Design review of a minibinder against 4-hydroxyphenylacetate 3-monooxygenase reductase

The target was the reductase component of 4-hydroxyphenylacetate 3-monooxygenase from Pseudomonadota.

Target sequence: MQVDEQRLRFRDAMASLAAAVNIVTTAGHAGRCGITATAVCSVTDTPPSVMVCINANSAMNPVFQGNGRLCINVLNHEQELMARHFAGMTGMAMEERFHQPCWQNGPLGQPVLNGALAGLEGEISEVQTIGTHLVYLVAIKILFLARMGMA

Starting binder sequence: DEEARRRQLERLIGFARRQLELQIAMVRAFLPNTEKGRQLIAQAEQGYERRVERLREAGLPPEELEELIDAADDEEAAFAILELEARRILES

In silico complex, binder last:
Amino acid sequence: MQVDEQRLRFRDAMASLAAAVNIVTTAGHAGRCGITATAVCSVTDTPPSVMVCINANSAMNPVFQGNGRLCINVLNHEQELMARHFAGMTGMAMEERFHQPCWQNGPLGQPVLNGALAGLEGEISEVQTIGTHLVYLVAIKILFLARMGMA
Amino acid sequence: DEEARRRQLERLIGFARRQLELQIAMVRAFLPNTEKGRQLIAQAEQGYERRVERLREAGLPPEELEELIDAADDEEAAFAILELEARRILES
């Protein structure tokens, strides 16, 4: 029952992930940061796993790798301003972007966005360089789903 | 003005294609020569086609793309914002 429920919840989150805009966040001893991204892809639901791509030139890569954990926050259309903040388009320093009450830490200590379509907290299991990007394979441990019919 | 819109759309489609190529490369790196990998690639290709359709239908202003690219931490973040804008326009 529990495992089947987790797989079904993961599949629901993956349906939201297709063509989604996300904020990928990390927190830990290496620091706290986040980036607006679309290069997130489901790998499998047994066990729940996703891939996340970050430009290899990004200064955030050592933070993600040092922390070894992250959250993928799947945005709804009402969260455009937050996406602009984490794209660097509103002049906010990284610390200021998290000074909004909509950010809370999940069970793995990663920043989770309240009100997002889905939140996927996980642990980085592999990192590979592919062309101009680092690709992170992430084992998803905690799922947060928006309630259906919230309109 | 029409020419500017066409050039911006071509740039957006180019970016969407690079994202598709990245998705395919990711699947091949972690799931080479598997039926699951082939399914994920097919799904990525379908997602790309829907993305392009959305960008064509939304008709994003050319000035918005230029301003976003200039302001963003990187080009990929700017295109992510434009994807949100396109969805918002089509849903309204």

Every structure and binding effect described here was computationally predicted, and none was measured.

1. With A29N, A72V and E83Y installed, the design was predicted to be an inferior binder to the starting sequence. Originally, binder loop residue A72 rested against target M89, while A29 grazed target Q128 and I130, and E83 grazed target A19 and V21. The variant could not be placed reliably, so its contacts offered no explanation. The starting design remained the current lead.

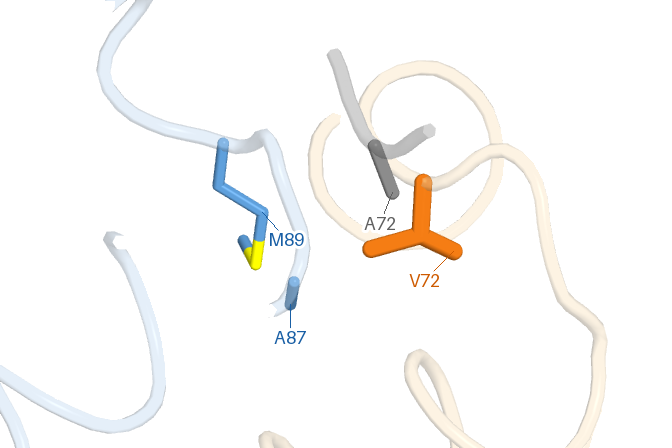
The A72V swap near target A87 and M89, with the old side chain in gray, the new one in orange and target residues in blue. Dashes in these pictures mark polar contacts in a single prediction; some don't hold up in repeat predictions, and the text doesn't count them.

2. Together, A29I, F30P and K36R likely disfavored complex formation. Binder F30, in helix 1, had covered target strand residues M51, E126, Q128, V135 and L137, whereas A29 and K36 made only glancing contacts. No dependable complex emerged. Proline removes the aromatic ring and tends to disrupt helices, making F30P a plausible cause, although it was not tested alone.

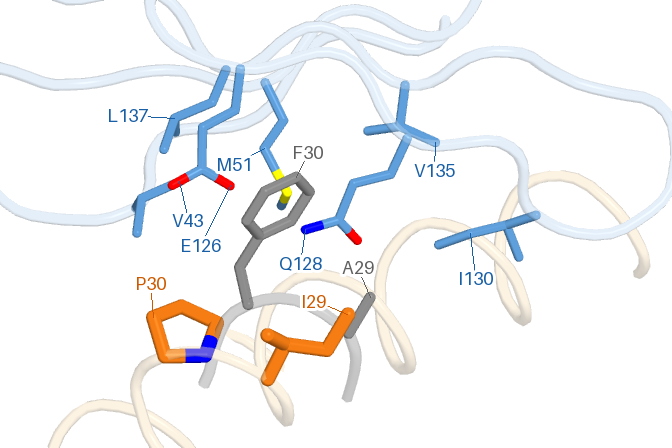
F30P and A29I with target M51, E126, Q128, I130, V135 and L137.

3. For the binder carrying F30L and D73E, predicted association with the target was disfavored relative to the current lead. Binder D73 had tied its loop to target A87 through packing and a hydrogen bond between backbones, and had formed a salt bridge with target R97. The new binding geometry was uncertain. The longer glutamate may have misplaced the charge, or leucine may have covered the target strands less fully than F30.

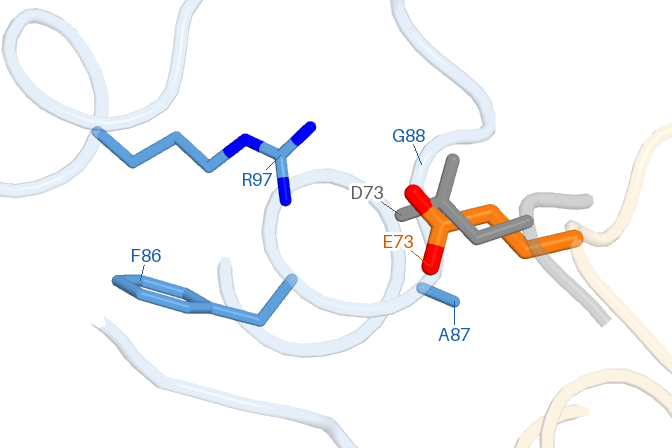
D73E beside target F86, A87, G88 and R97.

4. With Q19E, M26L and A80F installed, the binder was expected to be far inferior. Binder Q19 had hydrogen-bonded to target T38, and M26 had lain against target M51, C53 and V135. Binder A80, in helix 4, had just reached target V21, T36, A37 and T38. A phenyl ring may have been too large for that space, but with three swaps and no trustworthy placement, the cause stayed open.

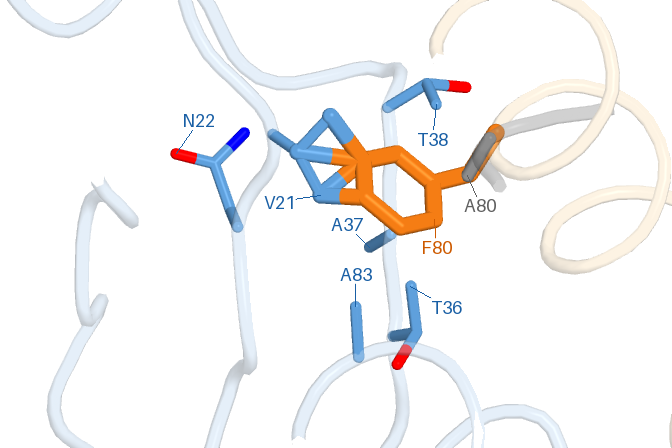
A80F among target V21, T36, A37 and T38.

5. The combination of A72D, E83Q and R88F likely hindered complex formation. R88F removed the positive charge that had paired binder helix 4 with target E80, and A72D put an acid where alanine had met the nonpolar target M89. Either could have been costly, while binder E83 had little contact to lose. The modelled complex was too uncertain to separate these effects.

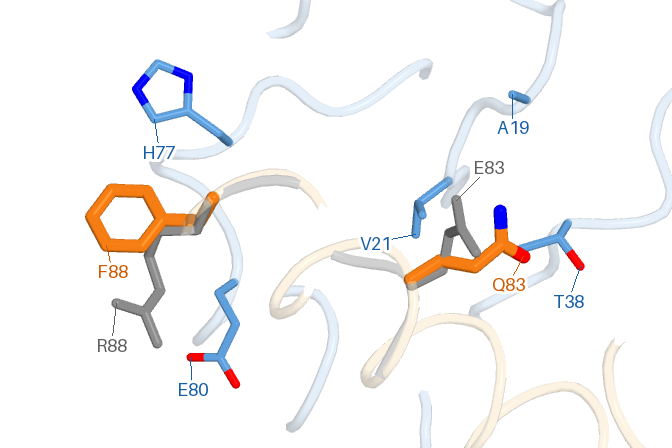
E83Q and R88F with target A19, V21, H77 and E80.

6. For the variant carrying M26F and A72I, computed association was less favorable than for the current lead. Both swaps kept nonpolar chemistry, at binder sites that had faced target M51, C53 and V135 and target M89, respectively. No reliable arrangement was found. A rigid ring or a branched side chain may have fitted poorly where flexible methionine and small alanine had sat.

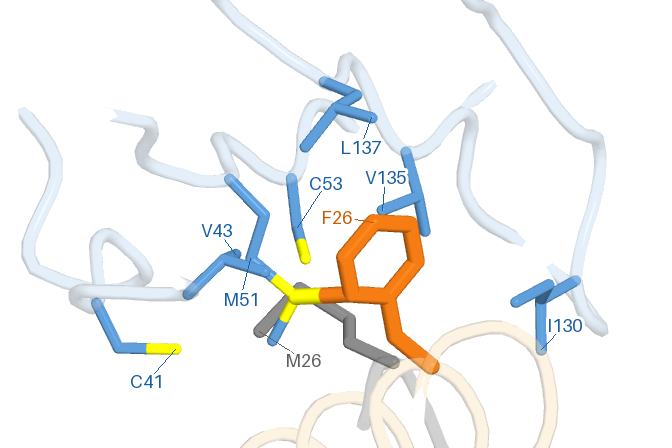
M26F amid target C41, M51, C53 and V135.

7. With D73W and A80Y in place, the design was predicted to be a much poorer binder. Tryptophan could not reproduce the salt bridge from binder D73 to target R97, and tyrosine again put a large ring where binder A80 had approached target V21 and T36 to T38. Lost charge pairing and crowding were both reasonable inferences, though the variant had no well-defined position on the target.

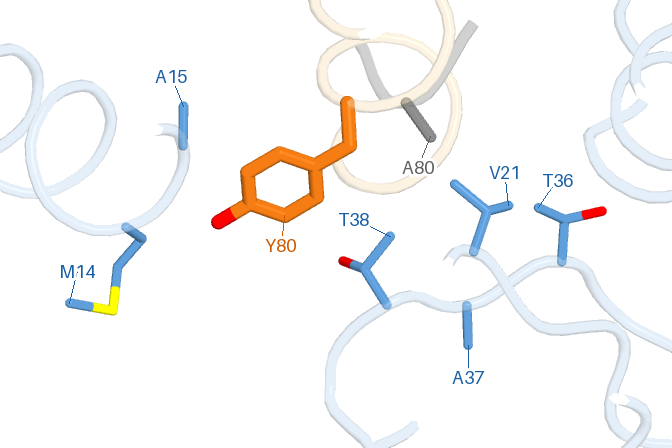
A80Y near target V21, T36, A37 and T38.

8. K36R with L84M likely favored complex formation. In binder helix 2, K36 had only brushed target V43, whereas R36 hydrogen-bonded to its backbone. In helix 4, M84 kept the contacts that leucine had made with target V21 and E80. Arginine's reach offered the visible explanation, but a better fit by methionine could also have contributed. K36R had not rescued variant 2, where it accompanied F30P. Both swaps were carried into the current lead.

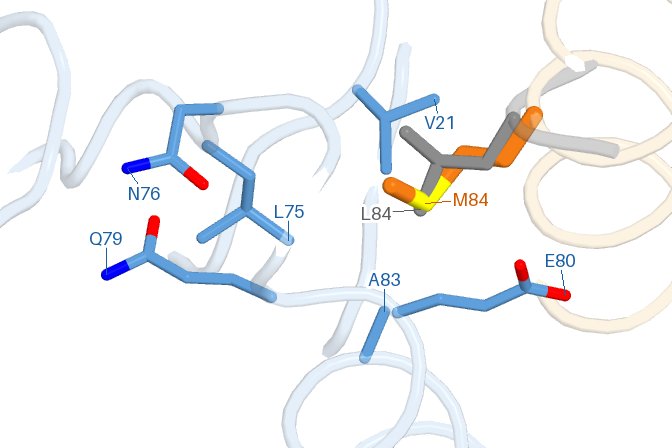
L84M with target V21, E80 and A83.

9. For the binder carrying D74R and A80I, predicted association was strongly disfavored relative to the current lead. Binder loop residue D74 had skimmed target I35, and A80 now sat against target V21. The variant's own contacts could not be established. Another enlargement at position 80 suggested limited room there, although the charge reversal at 74 could also have mattered.

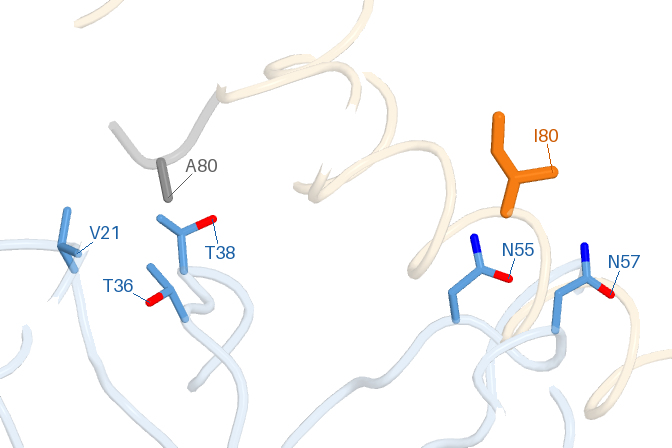
A80I, overlaid on the earlier design's pose, with target V21, T36 and T38.

10. With M26E, L40V and E66Q installed, the binder was computed to be far inferior, and its placement was unreliable. Binder L40 had made only marginal contact with target S42 and V43, and E66 had no consistent partner. Suspicion therefore fell on M26E, which put a carboxylate where methionine had met the nonpolar target M51, C53 and V135. Burying an unpaired charge is usually costly.

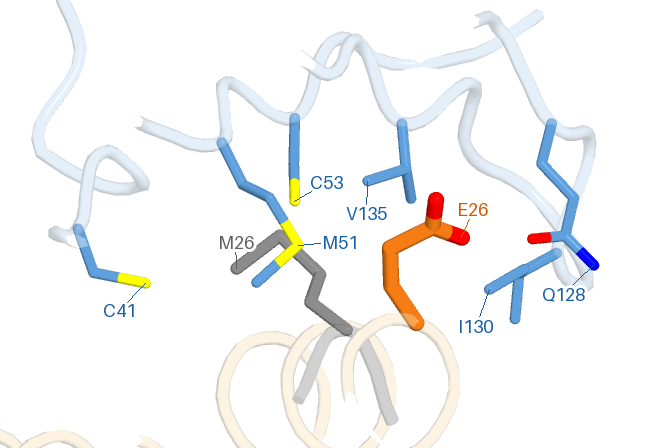
M26E facing target M51, C53 and V135.

11. A77I alone likely disfavored complex formation. This binder helix 4 position kept its contact with target A87 and added one with target T36. Elsewhere, binder A80 gained packing with target T38, and R88 with target H77. However, binder R36 lost its hydrogen bond to target V43, and D73 and E76 lost packing with target A87 and H133, respectively. The extra bulk apparently shifted the binder at the expense of more useful contacts.

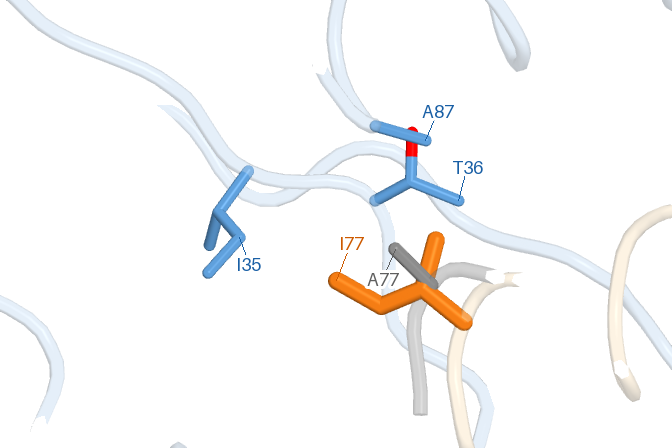
A77I beside target I35, T36 and A87.

12. For the binder carrying R18S and E76D, predicted association was on par with the current lead. Neither residue at binder position 18 engaged the target consistently. D76 preserved both the hydrogen bond and the packing with target H133, suggesting that either acid could reach it. Binder M84 picked up target A83 without evident benefit, and the swaps were not kept.

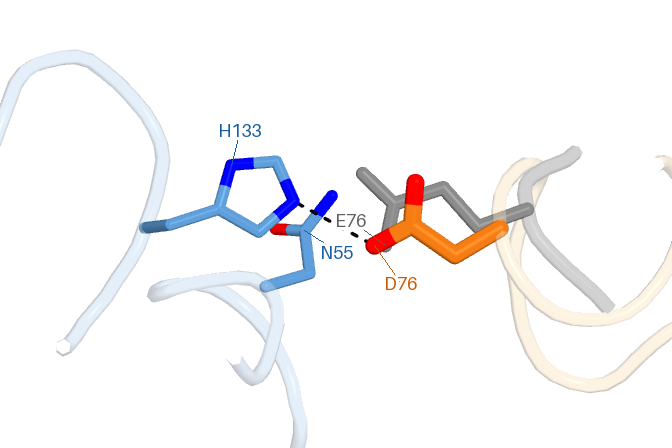
E76D with target N55 and H133.

13. With R18Q, Q19E and E76D installed, the design was predicted to be a superior binder. Binder Q19 had by now been only loosely touching target T38 and A39, but E19 packed against both and hydrogen-bonded to T38. Binder Q18 approached target T132 and H133, while D76 retained only the hydrogen bond to H133. Along binder helix 1, L22 and A25 gained target I130 and Q23 gained target C41, as M26 lost target C53 and F30 lost target M51 and V135. Since E76D had appeared neutral in variant 12, the helix 1 swaps were the likelier contributors, and Q19E seemed less likely to have caused the loss in variant 4. All three swaps entered the current lead.

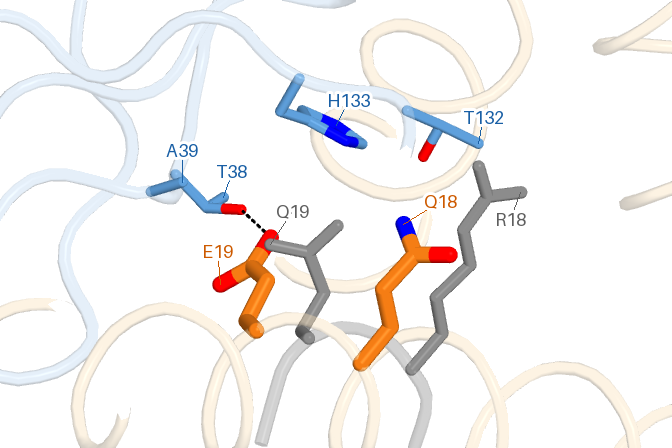
Q19E and R18Q near target T38, A39, T132 and H133.

14. Q46A with A71T likely left complex formation about unchanged. Binder position 46, in helix 2, had no lasting target contact in either form. In helix 3, T71 settled against target M89, which alanine had only grazed. This added contact brought no clear predicted gain, and the current lead was retained.

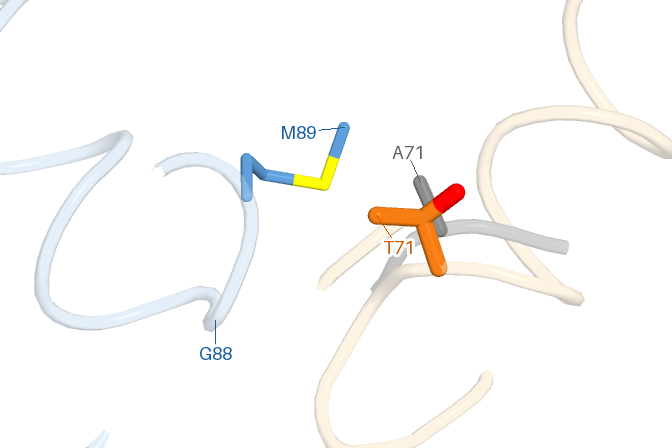
A71T beside target G88 and M89.

15. For the binder carrying A77D, modelled association was far less favorable than for the current lead. D77 still met target A87. Binder M26 and F30 recovered the contacts lost in variant 13, while L22, Q23 and A25 gave up those gained. Aspartate probably paid a heavy price for shedding water beside a nonpolar residue with no compensating charge. Together with A77I, this pointed to a site suited to a small, uncharged side chain.

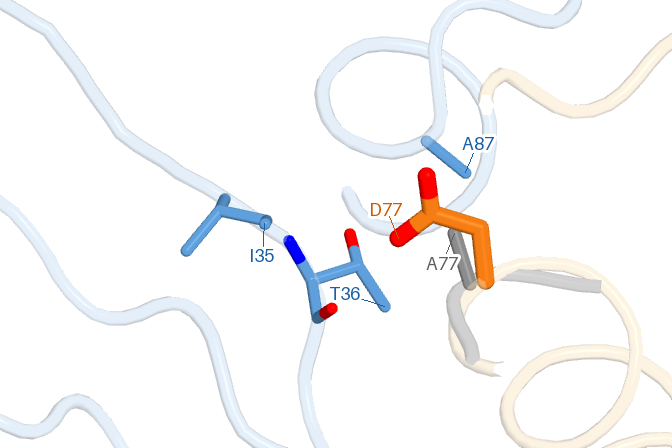
A77D with target I35, T36 and A87.

16. With A29K installed, the binder was expected to be superior. Alanine in binder helix 1 had scarcely reached target Q128, whereas lysine lay along it and formed a salt bridge with target E126. Binder R36 also gained a salt bridge to target D45, F30 met target V43, and A80 met target T36. Packing was lost between binder E19, A25 and L40 and target T38, I130 and V43, respectively. Lysine's length and charge probably supplied what asparagine and isoleucine could not in variants 1 and 2, though those carried other swaps. This variant became the current lead.

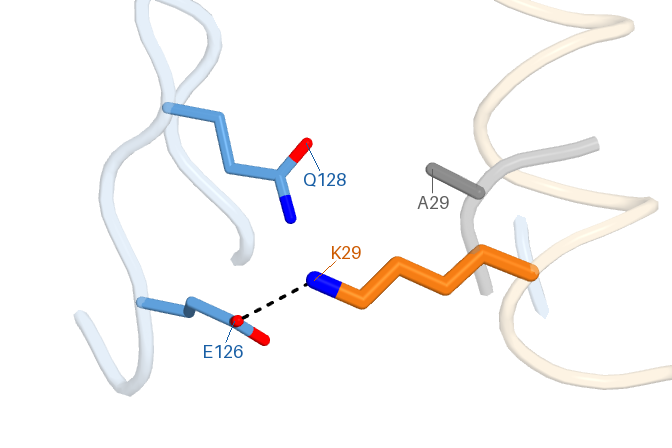
A29K alongside target E126 and Q128.

17. Q23M, F79L and A80M together likely disfavored complex formation by a wide margin. Binder Q23 had contacted target C41 and M51 and hydrogen-bonded to the backbone of target S42, but M23 kept only C41. L79 lost the faint contact of F79 with target T38. M80 touched target V21, A37 and T38, where alanine had met T36 and A37. The salt bridges from binder K29 and R36 also vanished, as did the contact of F30 with target V43. Both the missing hydrogen bond and crowding at position 80 were plausible causes, and the swaps were dropped.

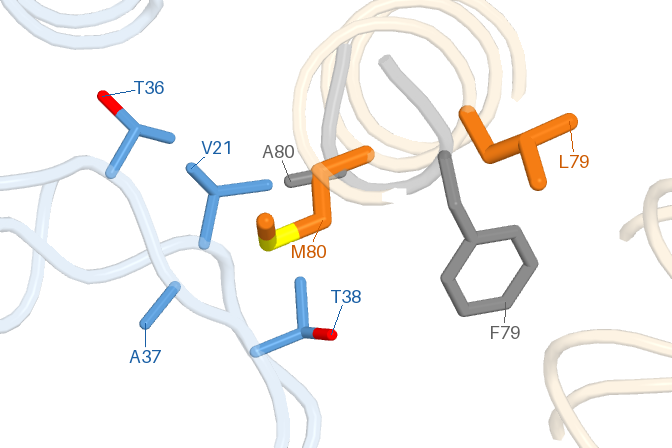
A80M and F79L with target V21, T36, A37 and T38.

18. For the binder carrying E67R and A71T, computed association roughly matched the current lead. In binder helix 3, position 67 had no stable target partner with either charge, and position 71 only brushed target G88 and M89 before and after. As in variant 14, threonine appeared to be tolerated there. Neither swap was kept.

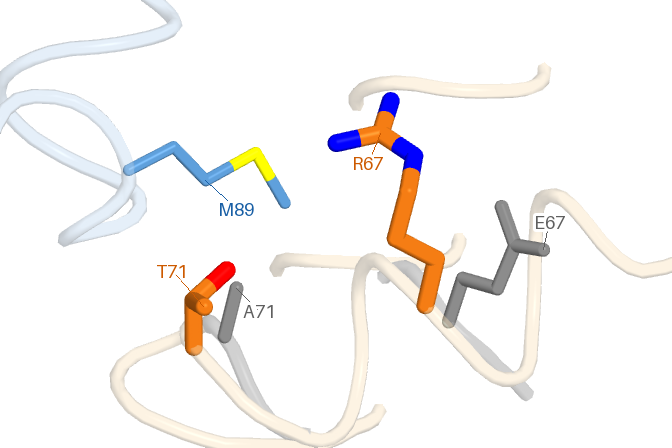
A71T and E67R with target M89.

The best design overall was variant 16, which carried R18Q, Q19E, A29K, K36R, E76D and L84M. It was predicted to bind far better than the starting design, and its interface was modelled with confidence.

Final binder sequence: DEEARRRQLERLIGFARQELELQIAMVRKFLPNTERGRQLIAQAEQGYERRVERLREAGLPPEELEELIDAADDEDAAFAILEMEARRILES

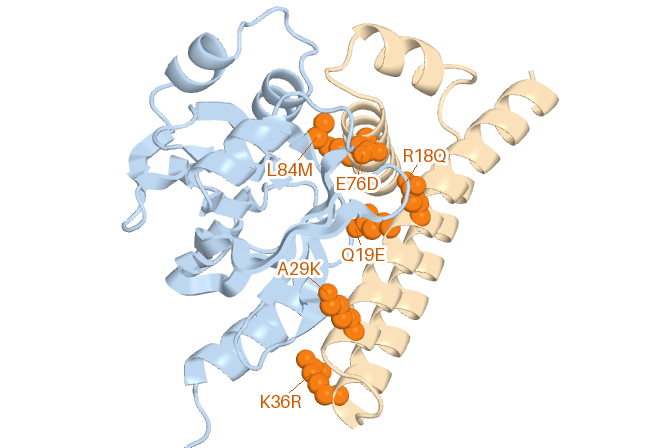
The whole final complex, with the target in pale blue, the binder in pale orange and side chains that differ from the start as orange spheres.

The predictions favored an interface carried by binder helices 1 and 4 and the loop before helix 4. On helix 1, nonpolar L22, M26 and F30 covered target V43, M51, C53, I130, V135 and L137. Polar binder residues bordered this patch: Q18 hydrogen-bonded to target T132, Q23 to the backbone of target S42, and helix 2 residue R51 to target T38, while E19 lay against target A39 and C41. Long, positive side chains were favored at binder positions 29 and 36, within reach of target E126 and D45.

Across the rest of the site, the predictions favored keeping binder D73 against target A87 and R97, and either acid at 76 for target H133. Nonpolar binder I81 and M84 packed around target A83, and binder E85 and R88 paired with target R84 and E80. Alanine was the preferred residue at binder positions 77 and 80.

The clearest thing to avoid was bulk or negative charge at binder position 77, where single swaps lowered predicted binding. Every enlargement of binder A80 came with a large predicted loss, and every replacement of M26, F30, A72 or D73 also fared worse, although all of these were tested alongside other swaps. Variants changing binder positions 46, 67 and 71 made little predicted difference.